# Fitting a nanobody to the helices of FliT

A leucine on a helix of the target, the flagellar protein FliT from *Chitinimonas* sp. BJB300, sits among the aromatic side chains of the starting nanobody. Methionine and isoleucine extend this hydrophobic patch, and polar and charged residues border it. All structures and binding effects described here are computed, and none has been measured.

Target sequence: MAVSDTRLSDYTHLLELTQALLALARAEAWDTLLDAIPAQQAAMAATLRGNDALSNCPADIRAALTALIKQIDTANREVLERVTAWRTQVSAILEEINATRQNGKRISRAYGG

Starting nanobody: EVQLVESGGGLVQPGGSLRLSCAASDYISSFLYVGWYRQAPGKGREFVAAIFRAGLTVYADSVKGRFTISRDNSKNTVYLQMNSLRAEDTAVYYCAAEGEDGNGDLYWGQGTQVTVSS

Predicted structure:
Amino acid sequence: MAVSDTRLSDYTHLLELTQALLALARAEAWDTLLDAIPAQQAAMAATLRGNDALSNCPADIRAALTALIKQIDTANREVLERVTAWRTQVSAILEEINATRQNGKRISRAYGG
Amino acid sequence: EVQLVESGGGLVQPGGSLRLSCAASDYISSFLYVGWYRQAPGKGREFVAAIFRAGLTVYADSVKGRFTISRDNSKNTVYLQMNSLRAEDTAVYYCAAEGEDGNGDLYWGQGTQVTVSS
Repeated sequence: MAVSDTRLSDYTHLLELTQALLALARAEAWDTLLDAIPAQQAAMAATLRGNDALSNCPADIRAALTALIKQIDTANREVLERVTAWRTQVSAILEEINATRQNGKRISRAYGG
Repeated sequence: EVQLVESGGGLVQPGGSLRLSCAASDYISSFLYVGWYRQAPGKGREFVAAIFRAGLTVYADSVKGRFTISRDNSKNTVYLQMNSLRAEDTAVYYCAAEGEDGNGDLYWGQGTQVTVSS
């Protein structure tokens, strides 16, 4: 397979995996999203590993690869925004649980001795 | 024209730490991603780590858990914190970045030498 075809295939595969993460984030399917992250991370590393050979690709192919990475970046930004919002929500819930436990400890001290 | 300048390399004992810096002549936040590659003598360049504009980080398996990539936009700099260094980490480390201009060019720094030796 020519270097250009391999690079296009790698970027296209990465975009597909990233769009799958985004669909999971939009559906709030957090457990499934967490399970899918390692494959997407491996594909990103593999894709960036090949970038030392980009000088071997024609300029029009390099421009197409840049268009794909822009789409990947946009999708990653939305995944990160949604994951961050979810983590903030979980943190707020945990803080409420801790506050409830502290109130329970104060009540126990007052009544139990 | 975009220029990338690496610094922070040196000689360190196994188990030691170094922090590499990559300073850019343009706003670092304007790149789609900034990454680190390394090249040992007689070998091709090997991907190490990258940070995307959105903040997502990616690592090669050989450095996960030991290296951390980070970015400080106010200093226009990307860092690679390298801990628990091993002899096999000896290489020239290059910073690379892809601009958003759509022509697909990577900008490369000149490299900084990291040597891990007892």

Numbering runs sequentially along each chain rather than by an antibody scheme. The leucine is target Leu48, contacted by binder Tyr33 in CDR1, Phe52 in CDR2, and Tyr37 and Phe47 in the framework. The starting design is the first running best.

## T57Y + N103V

Binder Thr57 in CDR2 grazes target Gln41, while Asn103 in CDR3 brushes target Ala59, Arg62 and Ala63. The mutant is predicted to impair binding severely. It has no reliable pose, and such faint original contacts do not explain the loss.

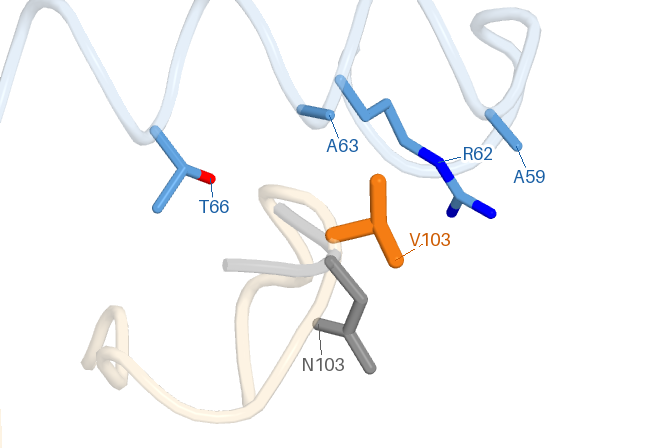
N103V, with the old side chain gray, the new one orange, and target Ala59, Arg62, Ala63 and Thr66 blue. Throughout, dashed lines are the polar contacts of just the one model drawn; the text follows the consensus of the predictions, so the two can differ.

## L56N + T57D

In CDR2, Leu56 rests against target Met44 and Asn76, and Thr57 skims target Gln41. This pair greatly underperforms in silico, without a dependable binding mode. Lost hydrophobic packing is a plausible cause, though the added charge could also matter.

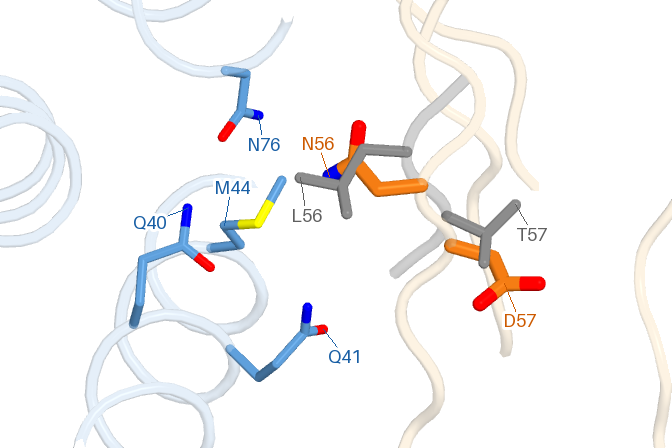
L56N + T57D beside target Gln40, Gln41, Met44 and Asn76.

## F52N + E100M

Binder Phe52 covers target Met44, Leu48 and Ile69, and the backbone of CDR3 Glu100 hydrogen-bonds to target Lys70. The changes are predicted to diminish binding sharply. No convincing complex emerges. A small amide probably covers the hydrophobic patch poorly, but neither change is isolated.

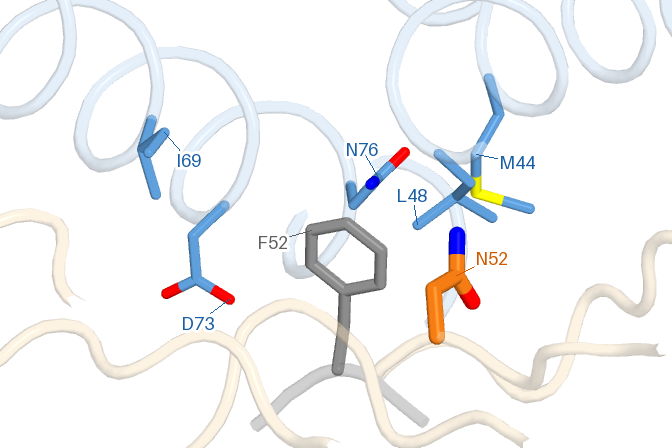
F52N facing target Met44, Leu48 and Ile69.

## F52I

Isoleucine replaces the binder ring that lies on target Met44, Leu48 and Ile69. In silico, the mutant underperforms by a wide margin and cannot be placed confidently. Hydrophobicity alone seems insufficient, suggesting that the ring's reach or flat shape matters.

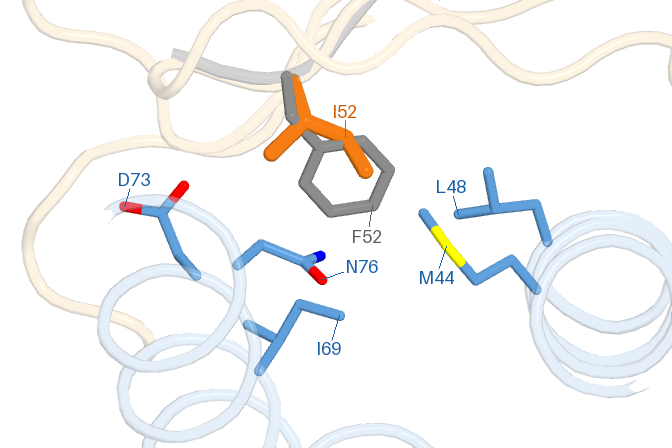
F52I overlaid on the earlier pose, near target Met44, Leu48 and Ile69.

## Y59A + E100Y

CDR2 Tyr59 only just reaches target Ala45, while binder Glu100 meets target Lys70 through its backbone. Together the changes are predicted to impair binding greatly, and the pose is uncertain. Removing one ring may weaken support for CDR2, or adding the other may crowd CDR3.

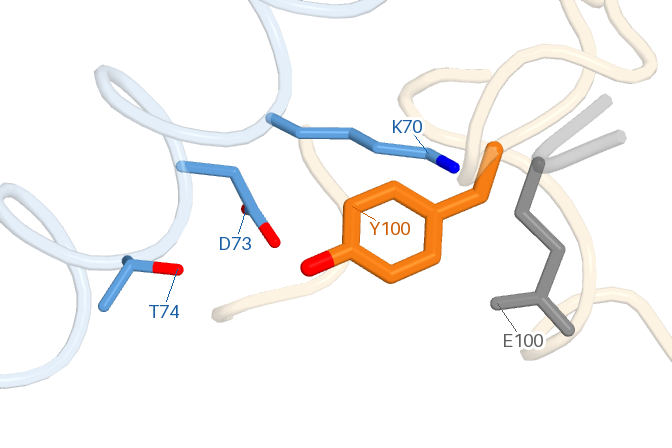
E100Y laid onto the earlier pose, with target Lys70, Asp73 and Thr74.

## L32V + E98D

CDR1 Leu32 leans on target Lys70, and CDR3 Glu98 hydrogen-bonds to target Thr66. Shortening both is predicted to diminish binding substantially. No trustworthy pose results. Each side chain keeps its chemical character, so altered reach or shape may be responsible.

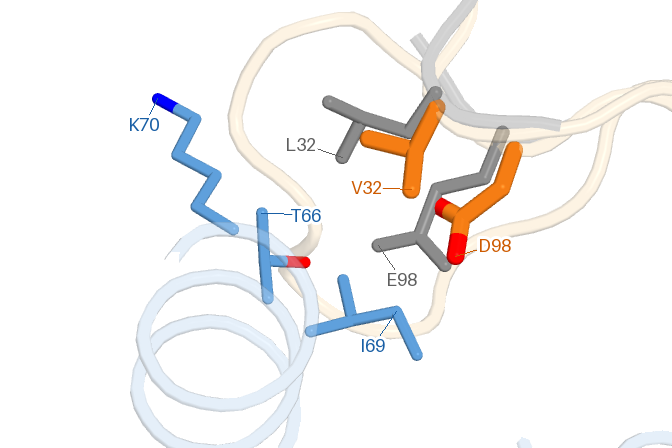
L32V + E98D superimposed on the earlier pose, with target Thr66, Ile69 and Lys70.

## E98S

Serine replaces the binder glutamate that hydrogen-bonds to target Thr66. The change is predicted to improve binding, and the mutant becomes the running best.

Ser98 has no persistent target contact, but others appear. Binder Val58 reaches target Leu48, binder Glu100 settles against target Lys70, and the backbone of binder Asn103 hydrogen-bonds to target Arg62. A small neutral residue may let the surrounding loops seat better, outweighing the lost hydrogen bond.

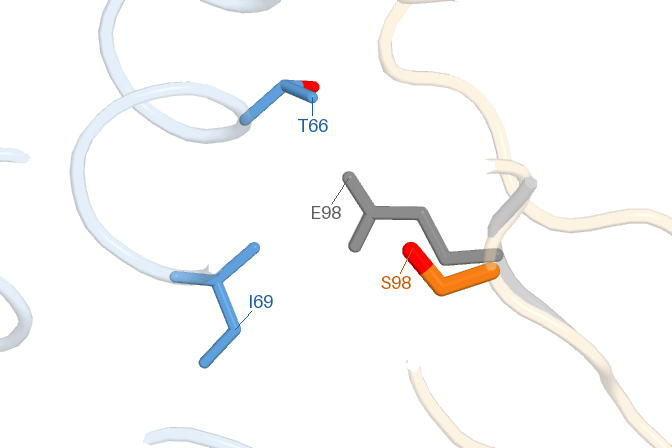
E98S near target Thr66 and Ile69.

## L32I + N103D

With Ser98 retained, binder Leu32 touches target Lys70, and binder Asn103 makes its backbone bond to target Arg62. The mutant outperforms the running best in silico, so both changes carry forward.

Ile32 spreads across target Ile69, Lys70 and Asp73. Asp103 keeps the backbone bond and adds a salt bridge to the same arginine. Broader packing and complementary charge could each contribute.

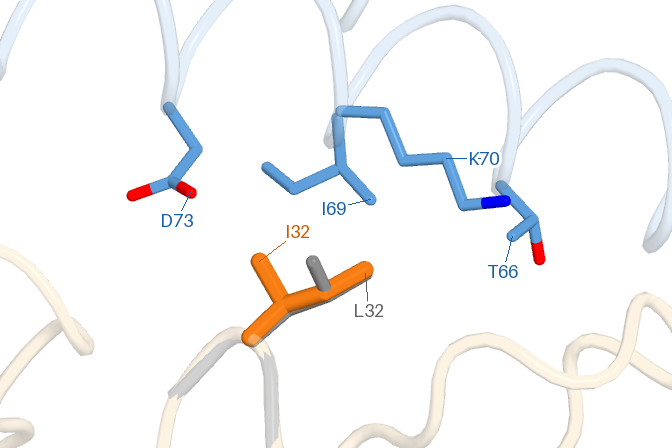
L32I among target Thr66, Ile69, Lys70 and Asp73.

## F52Y + R53H + T57Q

Binder Phe52 now touches target Asp73 as well as the hydrophobic patch. Its CDR2 neighbour Arg53 forms a salt bridge with that aspartate, and Thr57 grazes target Gln41. The combination is predicted to impair binding severely and yields no credible pose. Burying a hydroxyl or losing the positive charge may be costly.

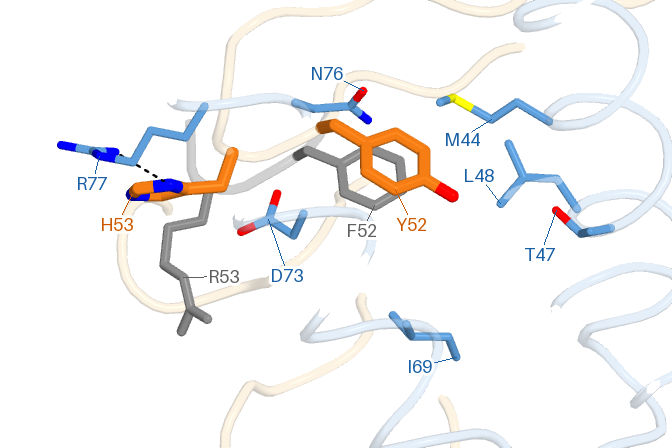
F52Y + R53H with target Met44, Leu48, Ile69, Asp73 and Arg77.

## F52H + R53H + T57S

The same binder positions change: Phe52 on the hydrophobic patch, Arg53 paired with target Asp73, and Thr57 near target Gln41. This mutant also underperforms heavily in silico, with its placement unresolved. Histidine is more polar than phenylalanine and usually uncharged, so it may suit neither role.

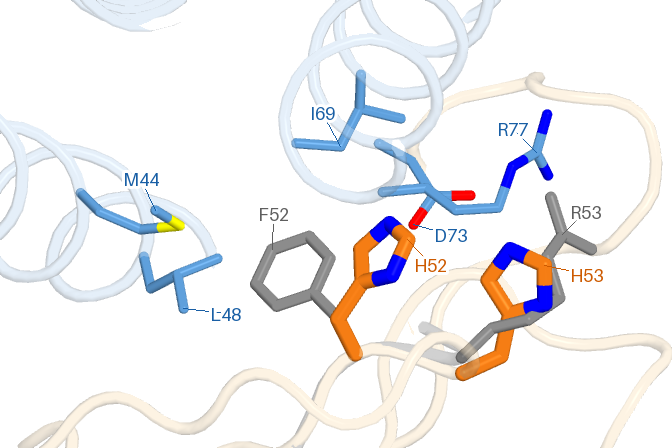
F52H + R53H overlaid on the earlier pose, beside target Met44, Leu48, Ile69 and Asp73.

## A54R + V58M + D103Y

In CDR2, Ala54 contacts target Arg77, and Val58 lies on target Met44, Ala45 and Leu48. Binder Asp103 pairs with target Arg62. These changes are predicted to diminish binding greatly. With no firm pose, charge repulsion at 54, crowding at 58 and the lost salt bridge all remain possible causes.

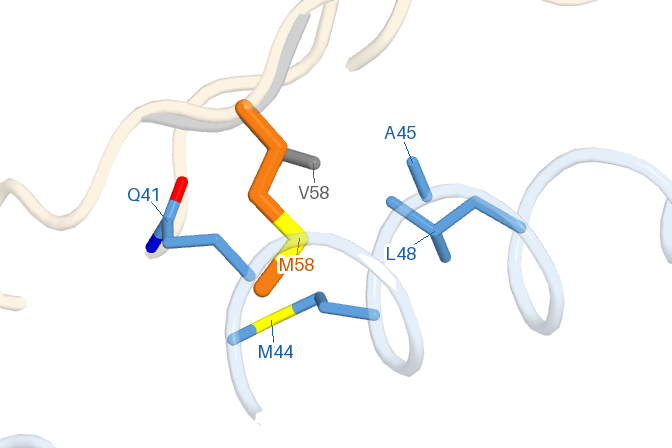
V58M laid onto the earlier pose, with target Gln41, Met44, Ala45 and Leu48.

## R53K

Lysine replaces binder Arg53, the salt-bridge partner of target Asp73. Although it keeps the charge, the mutant strongly underperforms in silico and lacks a reliable pose. In this version of the loop, arginine's reach and hydrogen-bonding geometry may be needed to engage the aspartate.

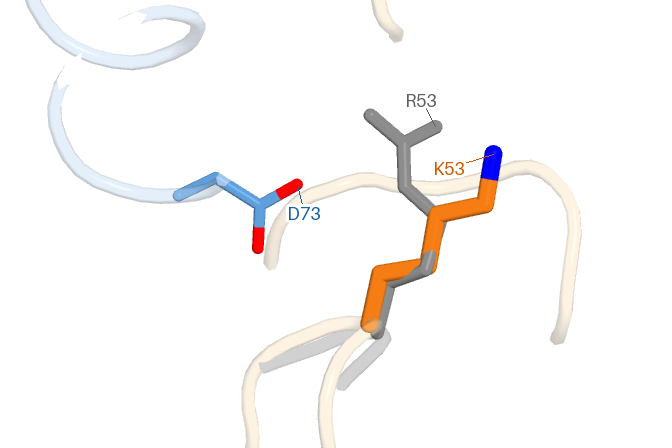
R53K superimposed on the earlier pose, opposite target Asp73.

## A54L

Leucine enlarges binder Ala54, which sits against target Arg77. The change is predicted to impair binding sharply. No clear binding mode emerges, possibly because the space cannot accommodate a larger side chain.

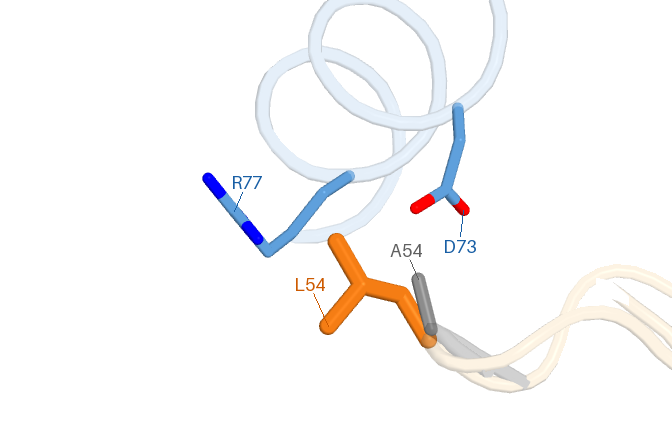
A54L overlaid on the earlier pose, near target Asp73 and Arg77.

## L106I

CDR3 Leu106 nestles against target Asn51 and Leu54. Swapping it for its isomer is predicted to diminish binding greatly.

Ile106 retains only target Leu54. Binder Tyr37 loses its contact with target Asp52, binder Phe52 loses target Asp73, and the salt bridge to target Arg62 passes from binder Asp103 to Asp105. Branching closer to the backbone may shift how the whole interface sits.

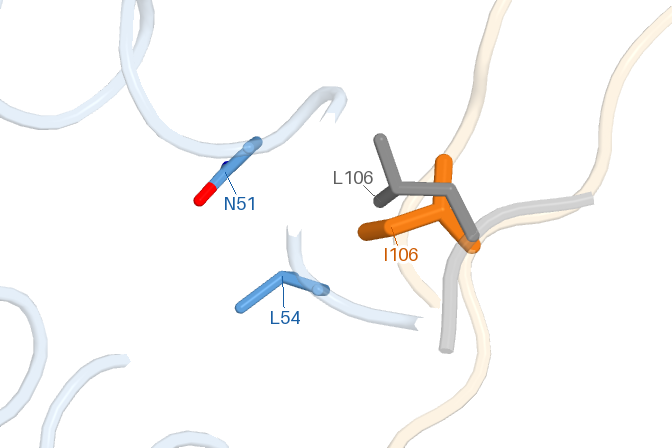
L106I beside target Asn51 and Leu54.

## I32N + D103E + G104Q

Binder Ile32 contacts target Ile69, Lys70 and Asp73. In CDR3, Asp103 pairs with target Arg62, and Gly104 skims target Leu54, Arg62 and Thr66. The mutant underperforms severely in silico, without a settled pose. Lost hydrophobic packing, a longer acid or reduced backbone freedom could each be responsible.

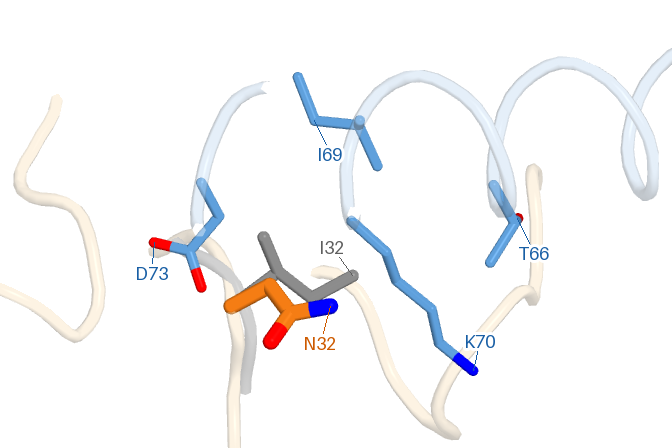
I32N laid onto the earlier pose, with target Thr66, Ile69, Lys70 and Asp73.

## A54Q

Glutamine puts a long polar side chain where binder Ala54 meets target Arg77. It is predicted to impair binding substantially, leaving the complex poorly defined. Together with the leucine result, this points to size as the likely problem.

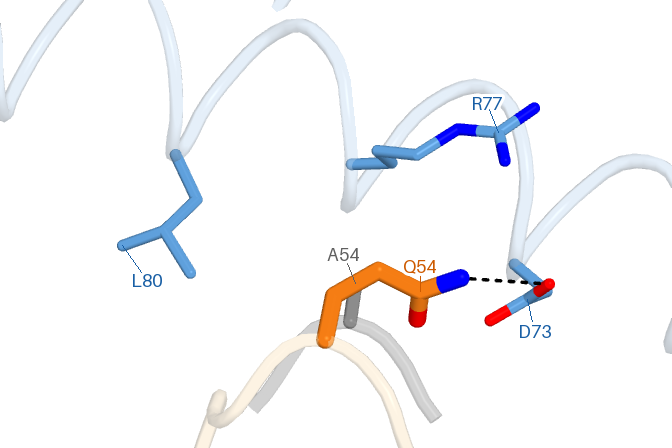
A54Q near target Asp73, Arg77 and Leu80.

## R53K + A54S + G99S

Binder Arg53 bridges to target Asp73, Ala54 rests on target Arg77, and CDR3 Gly99 brushes target Thr66. The combination is predicted to boost binding and becomes the running best.

Lys53 scarcely reaches target Asp73, but Ser54 hydrogen-bonds to it through both backbone and side chain while touching target Asn76 and Arg77. Ser99 makes no lasting contact. Binder Leu56 gains target Leu80, Glu100 forms a salt bridge with target Lys70, and Asp105 bonds to the backbone of target Ser55. In CDR1, Ile32 loses target Asp73 and Tyr33 loses target Ile69.

Serine may take over arginine's hold on the aspartate, which would explain why lysine is tolerated here but not alone. A contribution from G99S cannot be excluded.

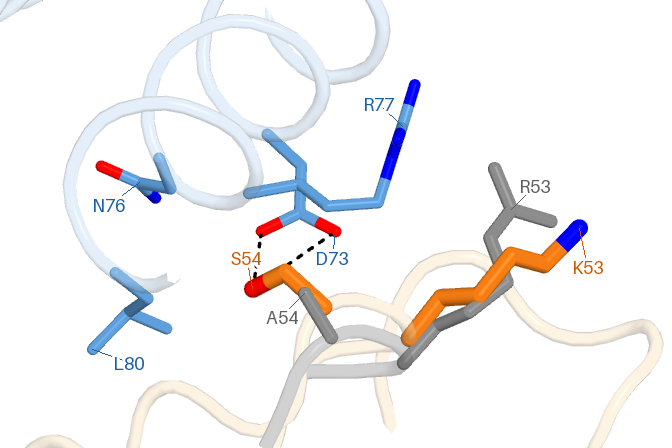
R53K + A54S with target Asp73, Asn76, Arg77 and Leu80.

## F52Q + G55N + V58Y

Binder Phe52 and Val58 share the patch around target Met44 and Leu48, while CDR2 Gly55 lightly touches target Leu80. In silico, the mutant falls far short, underperforming the running best with no dependable pose. Lost aromatic packing, a strained turn or excess bulk at 58 might explain it.

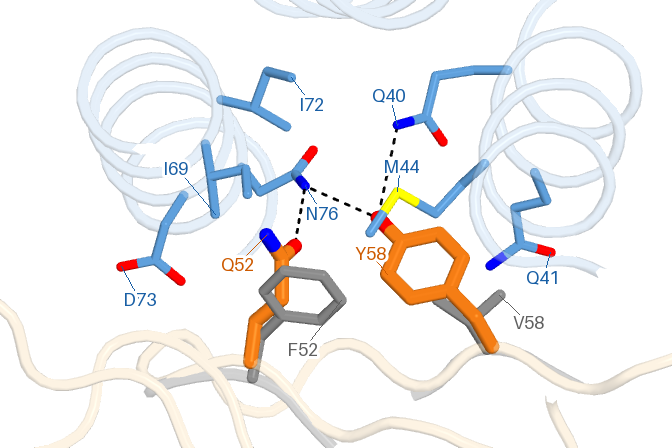
F52Q + V58Y near target Gln41, Met44, Ile69 and Asp73.

## What the predictions favor

The overall best design carries L32I + R53K + A54S + E98S + G99S + N103D. It greatly outperforms the starting nanobody in silico, and its interface is modelled with confidence.

Final nanobody: EVQLVESGGGLVQPGGSLRLSCAASDYISSFIYVGWYRQAPGKGREFVAAIFKSGLTVYADSVKGRFTISRDNSKNTVYLQMNSLRAEDTAVYYCAASSEDGDGDLYWGQGTQVTVSS

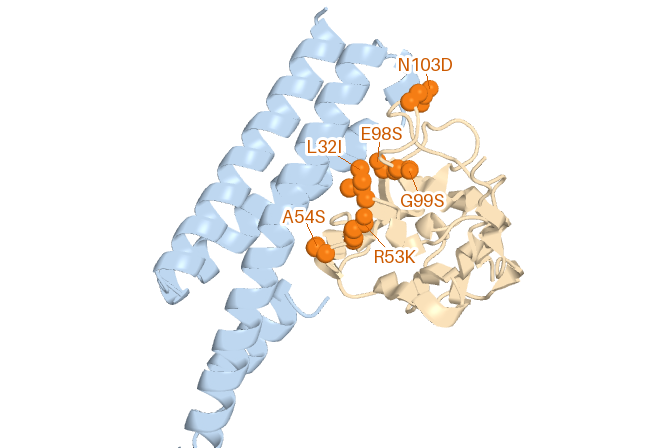
The final complex, with FliT pale blue, the nanobody pale orange and side chains that differ from the start as orange spheres.

The predictions favor aromatic and compact hydrophobic cover over target Met44, Leu48 and Ile69. Binder Phe52 is central, and every mutant replacing it fares much worse, although only F52I isolates the position. Ile32 and Val58 add packing, as do Tyr33 and Phe47, which are untested. Further out, binder Leu56 covers target Asn76 and Leu80, and Leu106 fits target Asn51 and Leu54.

Around that patch, the favored design offers acids at binder 100 and 103 to target Lys70 and Arg62, and keeps position 98 small and neutral. Target Asp73 appears to need a polar partner, either binder Arg53 or, in the final combination, Ser54. The predictions argue against removing the ring at binder 52, adding bulk at 54, using isoleucine at 106, or giving up Arg53 without another partner for the aspartate.